# Designing an antibody against an acidic, greasy ferredoxin-type surface

The target is a bacterial 4Fe-4S ferredoxin-type domain-containing protein. Such domains typically use cysteines to hold iron-sulfur clusters. The site poses a mixed chemical problem: greasy loop residues sit beside helices rich in aspartate and glutamate. A binder has to cover the first while answering the negative charge of the second.

Every statement about structure or binding here comes from computed predictions, not from measurements.

The binder is an antibody Fv, a heavy-chain and a light-chain variable domain, with each chain numbered sequentially from its first residue.

Target: MSLRKDDVFIAVELSDAVAGDPALGAKLDEVCPVGIFKGTESGADIVQENLDECVLCGLCYDAAPEGGVAVLKLYEDGAPLR

Starting design: VH: EVQLVESGGGLVQPGGSLRLSCAASEFTISDYFMSWVRQAPGKGLEWVSVIFKKGFTLYADSVKGRFTISRDNSKNTLYLQMNSLRAEDTGVYYCARTEKLTFDYWGQGTLVTVSS VL: DIQMTQSPSSLSASVGDRVTITCQASQDIVRRLNWYQQKPGKAPKLLIFDASNLQTGVPSRFSASGSGTDFTFTISSLQPEDIATYYCHQGLIYPWTFGQGTRLEIK

Co-folded model of the target and the binder:
Amino acid sequence: MSLRKDDVFIAVELSDAVAGDPALGAKLDEVCPVGIFKGTESGADIVQENLDECVLCGLCYDAAPEGGVAVLKLYEDGAPLR
Amino acid sequence: EVQLVESGGGLVQPGGSLRLSCAASEFTISDYFMSWVRQAPGKGLEWVSVIFKKGFTLYADSVKGRFTISRDNSKNTLYLQMNSLRAEDTGVYYCARTEKLTFDYWGQGTLVTVSS
Amino acid sequence: DIQMTQSPSSLSASVGDRVTITCQASQDIVRRLNWYQQKPGKAPKLLIFDASNLQTGVPSRFSASGSGTDFTFTISSLQPEDIATYYCHQGLIYPWTFGQGTRLEIK
């Protein structure tokens, strides 16, 4: 089971492994310039109200293991940013 | 009412440096993205740089490595350090408040002239 | 980079006329398009954001529409104070690019 939040513009997904890892949650919190990720004691949350500020920079991909995060471009039929 | 006031423009030789300031009032600059946008004489608008709420920065390719955007939150002031200036950097430099990638408030601009 | 192309580059119209300016993006920008007005010797001013939303304090004679790549901006009844250059601007992907501008004059 993965964590996902959708806005009109993008959707963001975290794998179960990333969503449940406080170290990765903290790293995602640190690297996202617009605050889409929140590090928690149990892992990571996705901040719904900040999804529309995403600048498609890909820093979250760099911070997580392959397949651990996806930014889906809903205006391109859900095509992933990477 | 939101106000942005630029200063620090002037005449400078190629290769020189200038530091622009933008004093903000009626809002806290760290709550917003803040941008510099420039306009060459008789030309259109060009985005130059942005600083995000958390301090991350982006630059247009034409200025990357030469310009540095920064802010002093205690003075509610945005800065643009411009080094290695070129003739093509000539223009009016506007400070703009940015919300959802939209420039909703602009200063009046400060003129930078790079000329031998 | 996303290229923004405005049409026309300039136009003259009479007070009371309906004025339409178009903006075309080189790729799909959804509704991330803004319109700015720049009066002679002044800073730009935001009029319209997210393709069709009127900024607070902007007169209702201004409107806009579109999505994807094709956008329009309309002044329903031109007023003398509307002499300006109008710019479209995409807010989807940096560098956030402007159209070349449309210079509007009153004849």

On the target, Phe9, Pro33, Val34, Val55, Leu59 and Tyr75 supply greasy surface, while Asp29, Glu30, Glu49, Asp52 and Glu53 supply acid. Each mutant below is compared with the working design, which is at first the starting design. A mutant predicted to be better becomes the working design, and its changes carry forward; otherwise the working design stays as it was.

## 1. Heavy-chain K100N

Is binding to the target diminished in the K100N mutant?

Result: Yes, it is predicted to be diminished. Heavy-chain Lys100, in CDR-H3, forms a salt bridge with target Asp52 in the working design. Asn100 is polar but uncharged, so it cannot replace that salt bridge, which probably contributes to the loss. The model finds no dependable placement for the mutant, so its new contacts cannot be read.

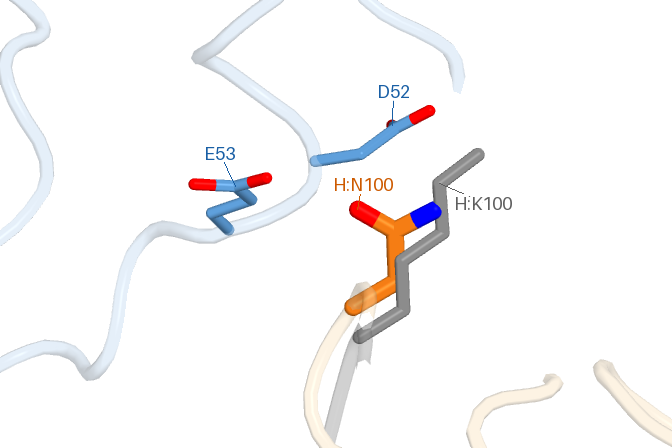
Heavy-chain K100N near target Asp52 and Glu53, with the old side chain gray, the new one orange and the target's residues blue. Only one of the repeated predictions is pictured each time, with dashes for its possible hydrogen bonds; the text follows the consensus of the predictions, so the two can differ.

## 2. Heavy-chain F33E/K54W

Is the interaction with the target likely to be reinforced by F33E/K54W?

Result: No, it is likely undermined, according to the prediction. Heavy-chain Phe33, in CDR-H1, covers target Val34. Lys54, in CDR-H2, pairs with Asp29 and hydrogen-bonds to the backbone of Asp29 and Cys32. The mutant puts an acid where a greasy ring was and a neutral ring where a positive charge was. Both swaps look ill-suited to their surroundings, but the trial cannot separate them, and no reliable pose emerges.

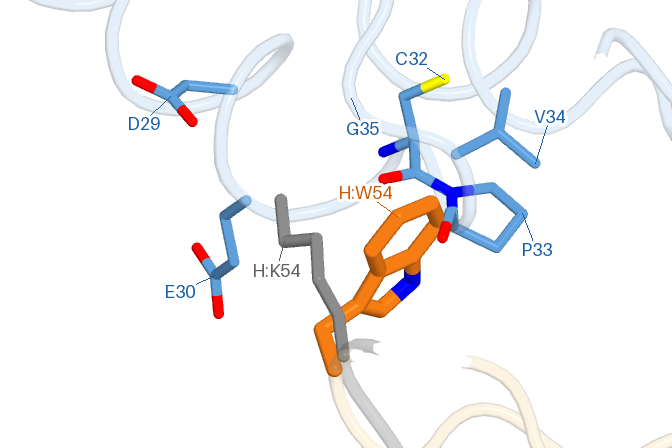
Heavy-chain K54W, laid onto the earlier design's pose, near target Asp29, Glu30, Cys32, Pro33, Val34 and Gly35.

## 3. Heavy-chain F52W

Would the F52W mutant be preferred over the working design for engaging the target?

Result: No, the working design is predicted to bind better. Heavy-chain Phe52, in CDR-H2, rests against target Pro33, Val34 and Val55. Trp52 is also aromatic, but bulkier, and its extra size may be hard to accommodate here. With no trustworthy pose for the mutant, that remains a guess.

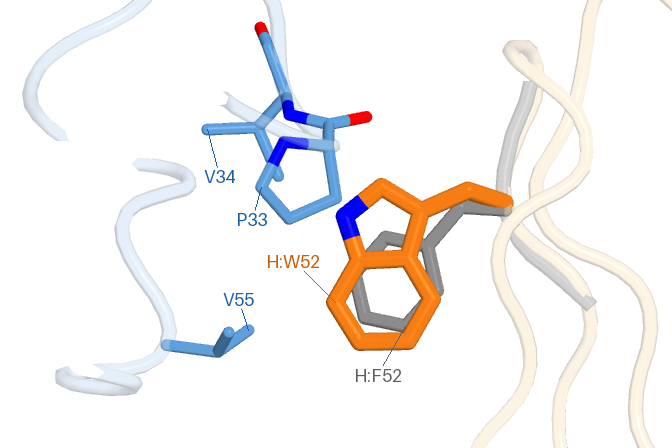
Heavy-chain F52W, laid onto the earlier design's pose, near target Pro33, Val34 and Val55.

## 4. Heavy-chain F52P with light-chain V30Y

Is binding to the target diminished in the F52P/V30Y mutant?

Result: Yes, the prediction is that it is diminished. Heavy-chain Pro52 lacks the aromatic ring that Phe52 lays over Pro33, Val34 and Val55. Light-chain Val30, in CDR-L1, touches target Tyr75, and Tyr30 is a much larger replacement. Losing the ring is a plausible cost, but the two changes came together and the model gives no settled arrangement to inspect.

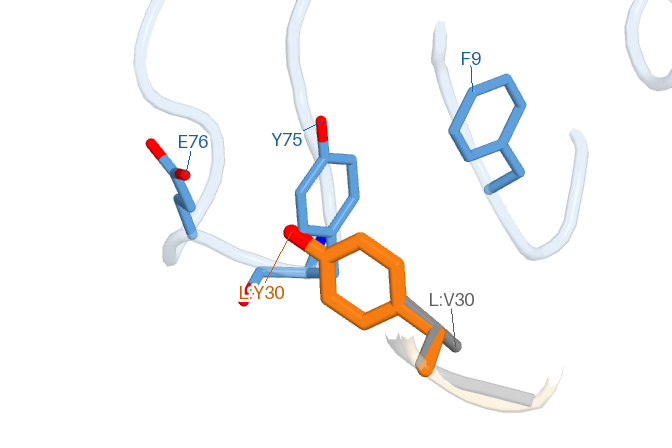
Light-chain V30Y, laid onto the earlier design's pose, near target Phe9, Tyr75 and Glu76.

## 5. Heavy-chain F52R

Is the interaction with the target likely to be reinforced by F52R?

Result: No, it is predicted to be undermined. Arg52 brings a positive charge to a spot where Phe52 meets Pro33, Val34 and Val55, none of which offers a charged partner. That mismatch probably matters, even though the wider site is acidic. Again, the mutant has no dependable predicted pose.

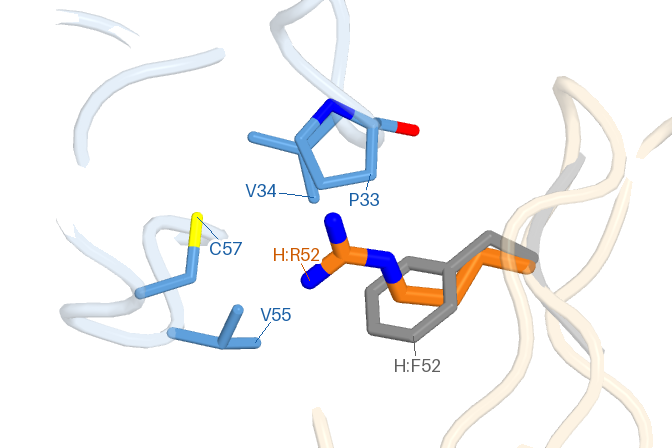
Heavy-chain F52R, laid onto the earlier design's pose, near target Pro33, Val34, Val55 and Cys57.

## 6. Heavy-chain K53Y with light-chain L92M

Would the K53Y/L92M mutant be preferred over the working design for engaging the target?

Result: Yes, it is predicted to bind better, and becomes the working design. Heavy-chain Lys53, in CDR-H2, makes only slight contact with target Glu53; Tyr53 hydrogen-bonds to it. Light-chain Met92, in CDR-L3, keeps Leu92's contacts with Phe9 and Tyr75. Light-chain Tyr94 also gains Val55.

There are losses too: Lys54's bond to the Cys32 backbone, Lys100's salt bridge with Asp52 and Leu101's contact with Val55. The contacts alone therefore do not explain the gain, and it belongs to the pair.

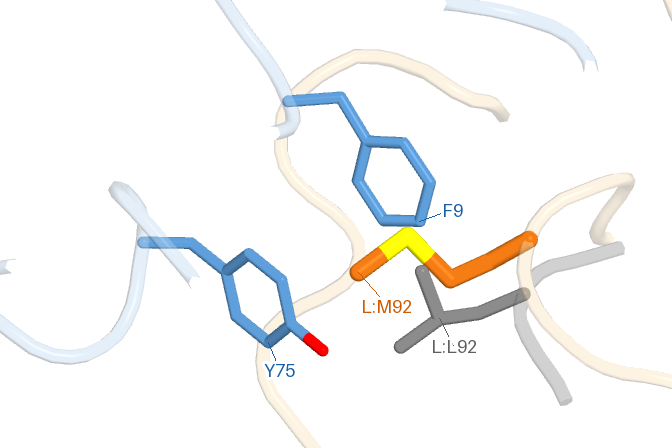
Light-chain L92M near target Phe9 and Tyr75.

## 7. Heavy-chain F56Y/L101K

Is binding to the target diminished in the F56Y/L101K mutant?

Result: No, it is predicted to be enhanced, and both changes carry forward. Heavy-chain Tyr56, in CDR-H2, keeps Phe56's contact with Pro33 and adds Leu59. In CDR-H3, Leu101 already lies against Asp52 and Glu53; Lys101 stays there and hydrogen-bonds to the backbone of Asp52. A positive side chain plausibly suits that acidic pair better than a greasy one, though the two changes are not tested apart.

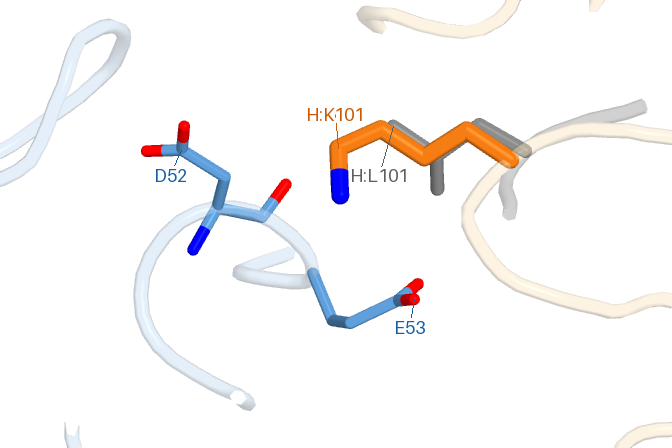
Heavy-chain L101K near target Asp52 and Glu53.

## 8. Heavy-chain E99K with light-chain R31Y

Is the interaction with the target likely to be reinforced by E99K/R31Y?

Result: Yes, it is predicted to be reinforced, and this mutant becomes the working design. Light-chain Arg31, in CDR-L1, has no lasting target contact, whereas Tyr31 settles against Val8, a natural neighbor for an aromatic ring. Heavy-chain residue 99, in CDR-H3, has no steady contact as either Glu or Lys. Replacing an acid with a base may still suit an acidic target, but the trial does not isolate that effect.

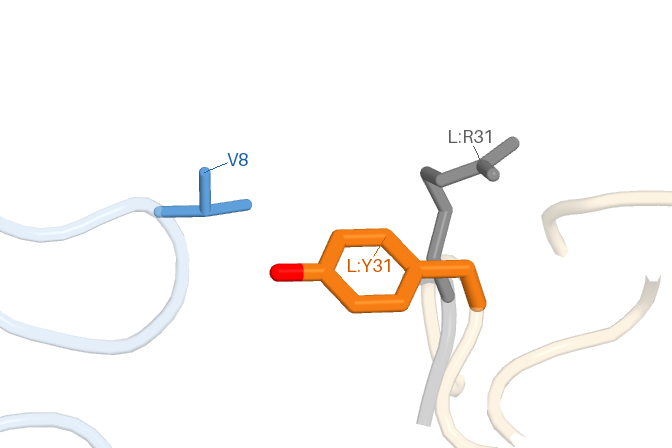
Light-chain R31Y near target Val8.

## 9. Heavy-chain Y53F

Would the Y53F mutant be preferred over the working design for engaging the target?

Result: Yes, it is predicted to bind better, and the change is kept. By now, heavy-chain Tyr53 rests on Val34. Phe53 instead lies against Pro33, and the two residues also share a backbone-to-backbone hydrogen bond. The less polar ring may favor this greasy contact. Lys54 loses its salt bridge with Asp29, so the gain comes despite a cost.

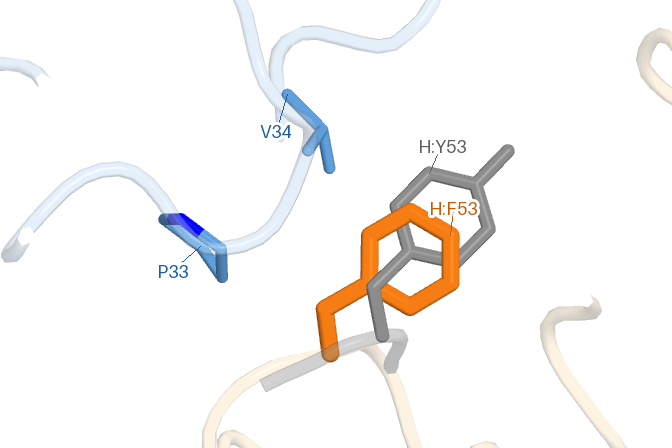
Heavy-chain Y53F near target Pro33 and Val34.

## 10. Heavy-chain F52Y/K54R/L58E

Is binding to the target diminished in the F52Y/K54R/L58E mutant?

Result: No, the prediction is that it is enhanced, and all three changes carry forward. Tyr52 keeps Phe52's contacts with Pro33, Val34 and Val55. Lys54 bonds only to the Asp29 backbone; Arg54 reaches the backbones of Asp29 and Glu30 and forms a salt bridge with Asp29, a good match of charge. Glu58, in CDR-H2, gives up Leu58's contact with Val55.

Elsewhere, Lys100's backbone bonds to Glu53, and Lys101's side chain bonds to the backbones of Glu53 and Cys54. The light chain loses contacts with Val8, Phe9 and Asp52. The net gain belongs to the trio.

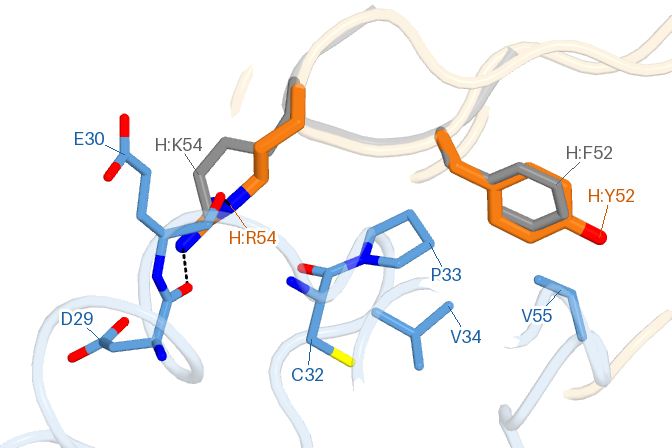
Heavy-chain K54R and F52Y near target Asp29, Glu30, Cys32, Pro33, Val34 and Val55.

## 11. Heavy-chain I29F/F53Y with light-chain Y94Q

Is the interaction with the target likely to be reinforced by I29F/F53Y/Y94Q?

Result: Yes, it is predicted to be reinforced, and this mutant becomes the working design. The changed positions explain little. Heavy-chain residue 29, in CDR-H1, has no steady contact before or after. Tyr53 keeps all of Phe53's contacts with Pro33 and Val34. Light-chain Gln94 gives up only a faint touch on Val55.

The visible gains lie nearby: Arg54 now lies against Glu30, and Lys100 contacts Asp52 and hydrogen-bonds to the Glu49 backbone. Lys101's bond to the Glu53 backbone and light-chain Val30's contact with Tyr75 are lost.

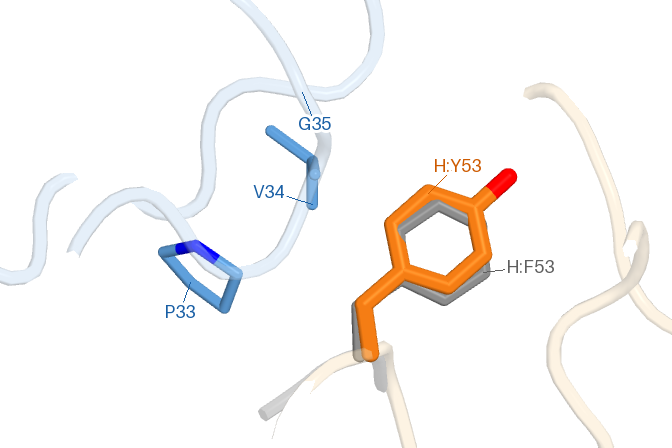
Heavy-chain F53Y near target Pro33, Val34 and Gly35.

## 12. Heavy-chain Y53D/R54K

Would the Y53D/R54K mutant be preferred over the working design for engaging the target?

Result: No, the working design is predicted to bind better. Asp53 keeps the backbone bond to Pro33 and some contact with it, but loses Val34. Lys54 only grazes the surface where Arg54 holds Asp29 and Glu30. Light-chain Val30, Tyr31 and Arg32 also lose Phe9. Trading an aromatic ring for an acid on this surface is a likely handicap, but the weaker hold at residue 54 may matter as much.

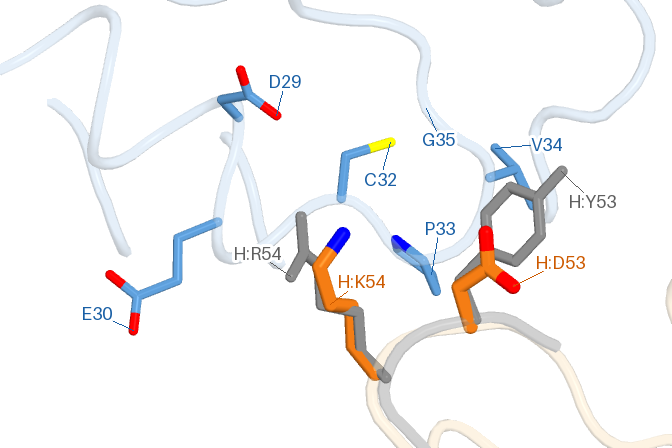
Heavy-chain R54K and Y53D near target Asp29, Glu30, Cys32, Pro33, Val34 and Gly35.

## 13. Light-chain R32N

Is binding to the target diminished in the R32N mutant?

Result: Yes, it is predicted to be diminished. Light-chain Arg32, in CDR-L1, spans two kinds of surface: it lies against Phe9 and Asp52 and hydrogen-bonds to the Asp52 backbone. Asn32 is shorter and uncharged, and keeps only a faint touch on Phe9. Neighboring Val30 and Tyr31 lose Phe9 as well. The smaller side chain probably cannot cover the same ground.

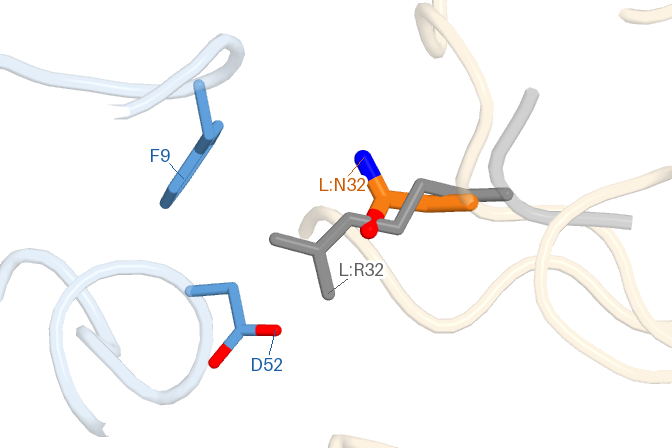
Light-chain R32N near target Phe9 and Asp52.

## 14. Light-chain R32K

Is the interaction with the target likely to be reinforced by R32K?

Result: No, it is predicted to be undermined. Lys32 keeps the positive charge yet holds no steady target contact, and Val30 and Tyr31 again lose Phe9. Charge alone therefore seems insufficient here; Arg's larger, flatter end group may be what lets it serve both Phe9 and Asp52.

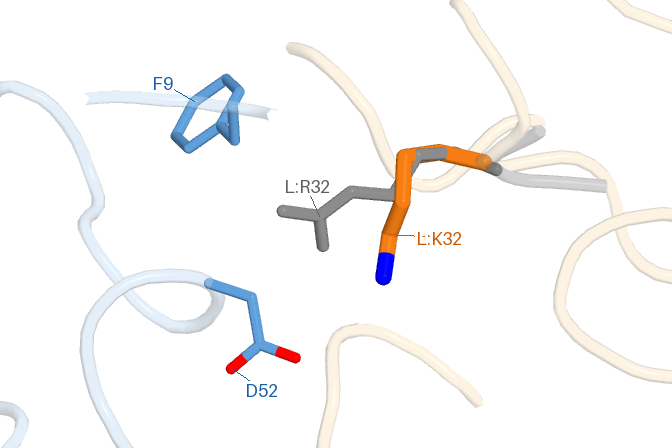
Light-chain R32K near target Phe9 and Asp52.

## 15. Heavy-chain Y52R with light-chain Y31G

Would the Y52R/Y31G mutant be preferred over the working design for engaging the target?

Result: No, the working design is predicted to bind better. Heavy-chain Arg52 keeps Val55 but loses Pro33 and Val34, a poor trade on a greasy patch. Light-chain Gly31 has no side chain to cover Val8 and only brushes Phe9. Lys100 also loses its salt bridge with Asp52 and its packing against Asp52 and Glu53. New contacts from heavy-chain Tyr53 to Gly35 and light-chain Val30 to Tyr75 do not make up the difference. The two changes cannot be judged separately.

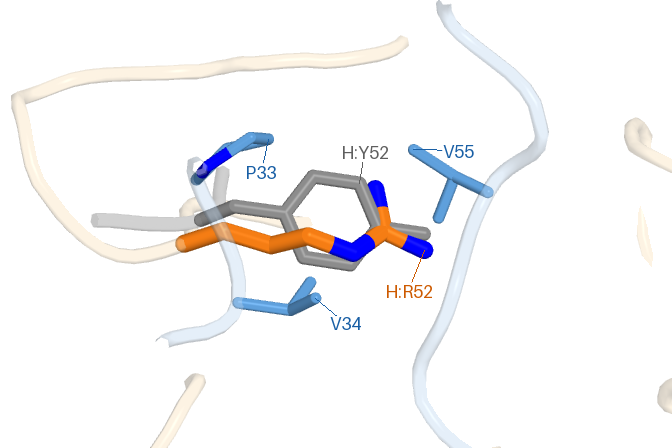
Heavy-chain Y52R near target Pro33, Val34 and Val55.

## 16. Heavy-chain Y52F/K100E

Is binding to the target diminished in the Y52F/K100E mutant?

Result: Yes, it is predicted to be diminished. Phe52 keeps all of Tyr52's contacts with Pro33, Val34 and Val55. Glu100 keeps only its backbone bond to Glu53, losing the salt bridge with Asp52, the bond to the Glu49 backbone and the packing on Asp52 and Glu53. An acid facing acids is a likely source of trouble, though the pair was not split.

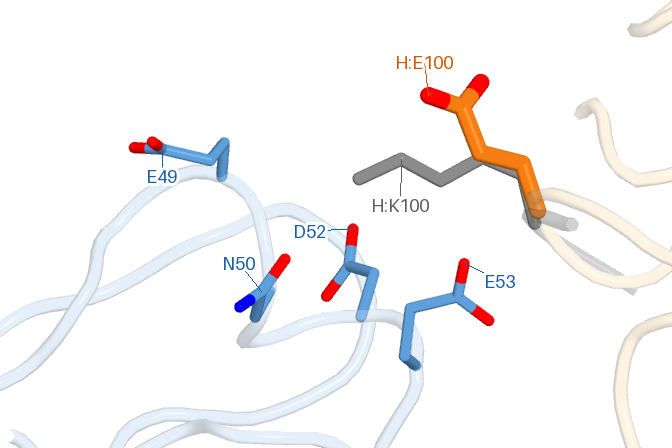
Heavy-chain K100E near target Glu49, Asn50, Asp52 and Glu53.

## The design that stands at the end

The overall best is the mutant from trial 11, with every change carried forward to that point. It is predicted to be far better than the starting design.

Final design: VH: EVQLVESGGGLVQPGGSLRLSCAASEFTFSDYFMSWVRQAPGKGLEWVSVIYYRGYTEYADSVKGRFTISRDNSKNTLYLQMNSLRAEDTGVYYCARTKKKTFDYWGQGTLVTVSS VL: DIQMTQSPSSLSASVGDRVTITCQASQDIVYRLNWYQQKPGKAPKLLIFDASNLQTGVPSRFSASGSGTDFTFTISSLQPEDIATYYCHQGMIQPWTFGQGTRLEIK

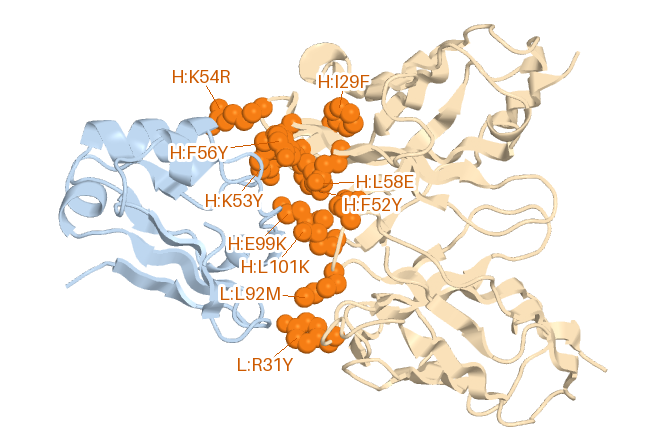
The whole final complex, with the target pale blue, the binder pale orange and the side chains that differ from the start shown as orange spheres.

## What this target wants from a binder

The predictions favor an aromatic heavy-chain surface over Pro33, Val34 and Val55. At heavy-chain position 52, Phe and Tyr both serve, while Trp and Arg fail as single changes to the starting design; Pro also fares badly, but in company. At position 53, Phe improves on Tyr when tested alone, yet Tyr returns in a successful group, so the choice between them stays open. Asp53 appears only in a losing pair. Tyr56 extends the greasy contact to Leu59, and Phe33 covers Val34.

Around this patch, the predictions favor positive charge. Heavy-chain Lys100 suits Asp52 and its acidic neighbors: Asn is worse on its own, and Glu is worse alongside another change. Lys101 arrives in a winning pair and contacts the same acidic region. Arg54 looks better matched to Asp29 and Glu30 than Lys, but both comparisons include other changes.

On the light chain, Arg32 has the clearest support, since Asn and Lys each fail there alone. Tyr31 and Met92 add cover over Val8, Phe9 and Tyr75, though neither was isolated. The gains that came with heavy-chain I29F, L58E and E99K and light-chain Y94Q have no clear explanation in those residues' own contacts, so they make poor general rules.

What to avoid, then, is acid facing the target's acids, charge over its greasy patch, and the assumption that any positive side chain can stand in for another.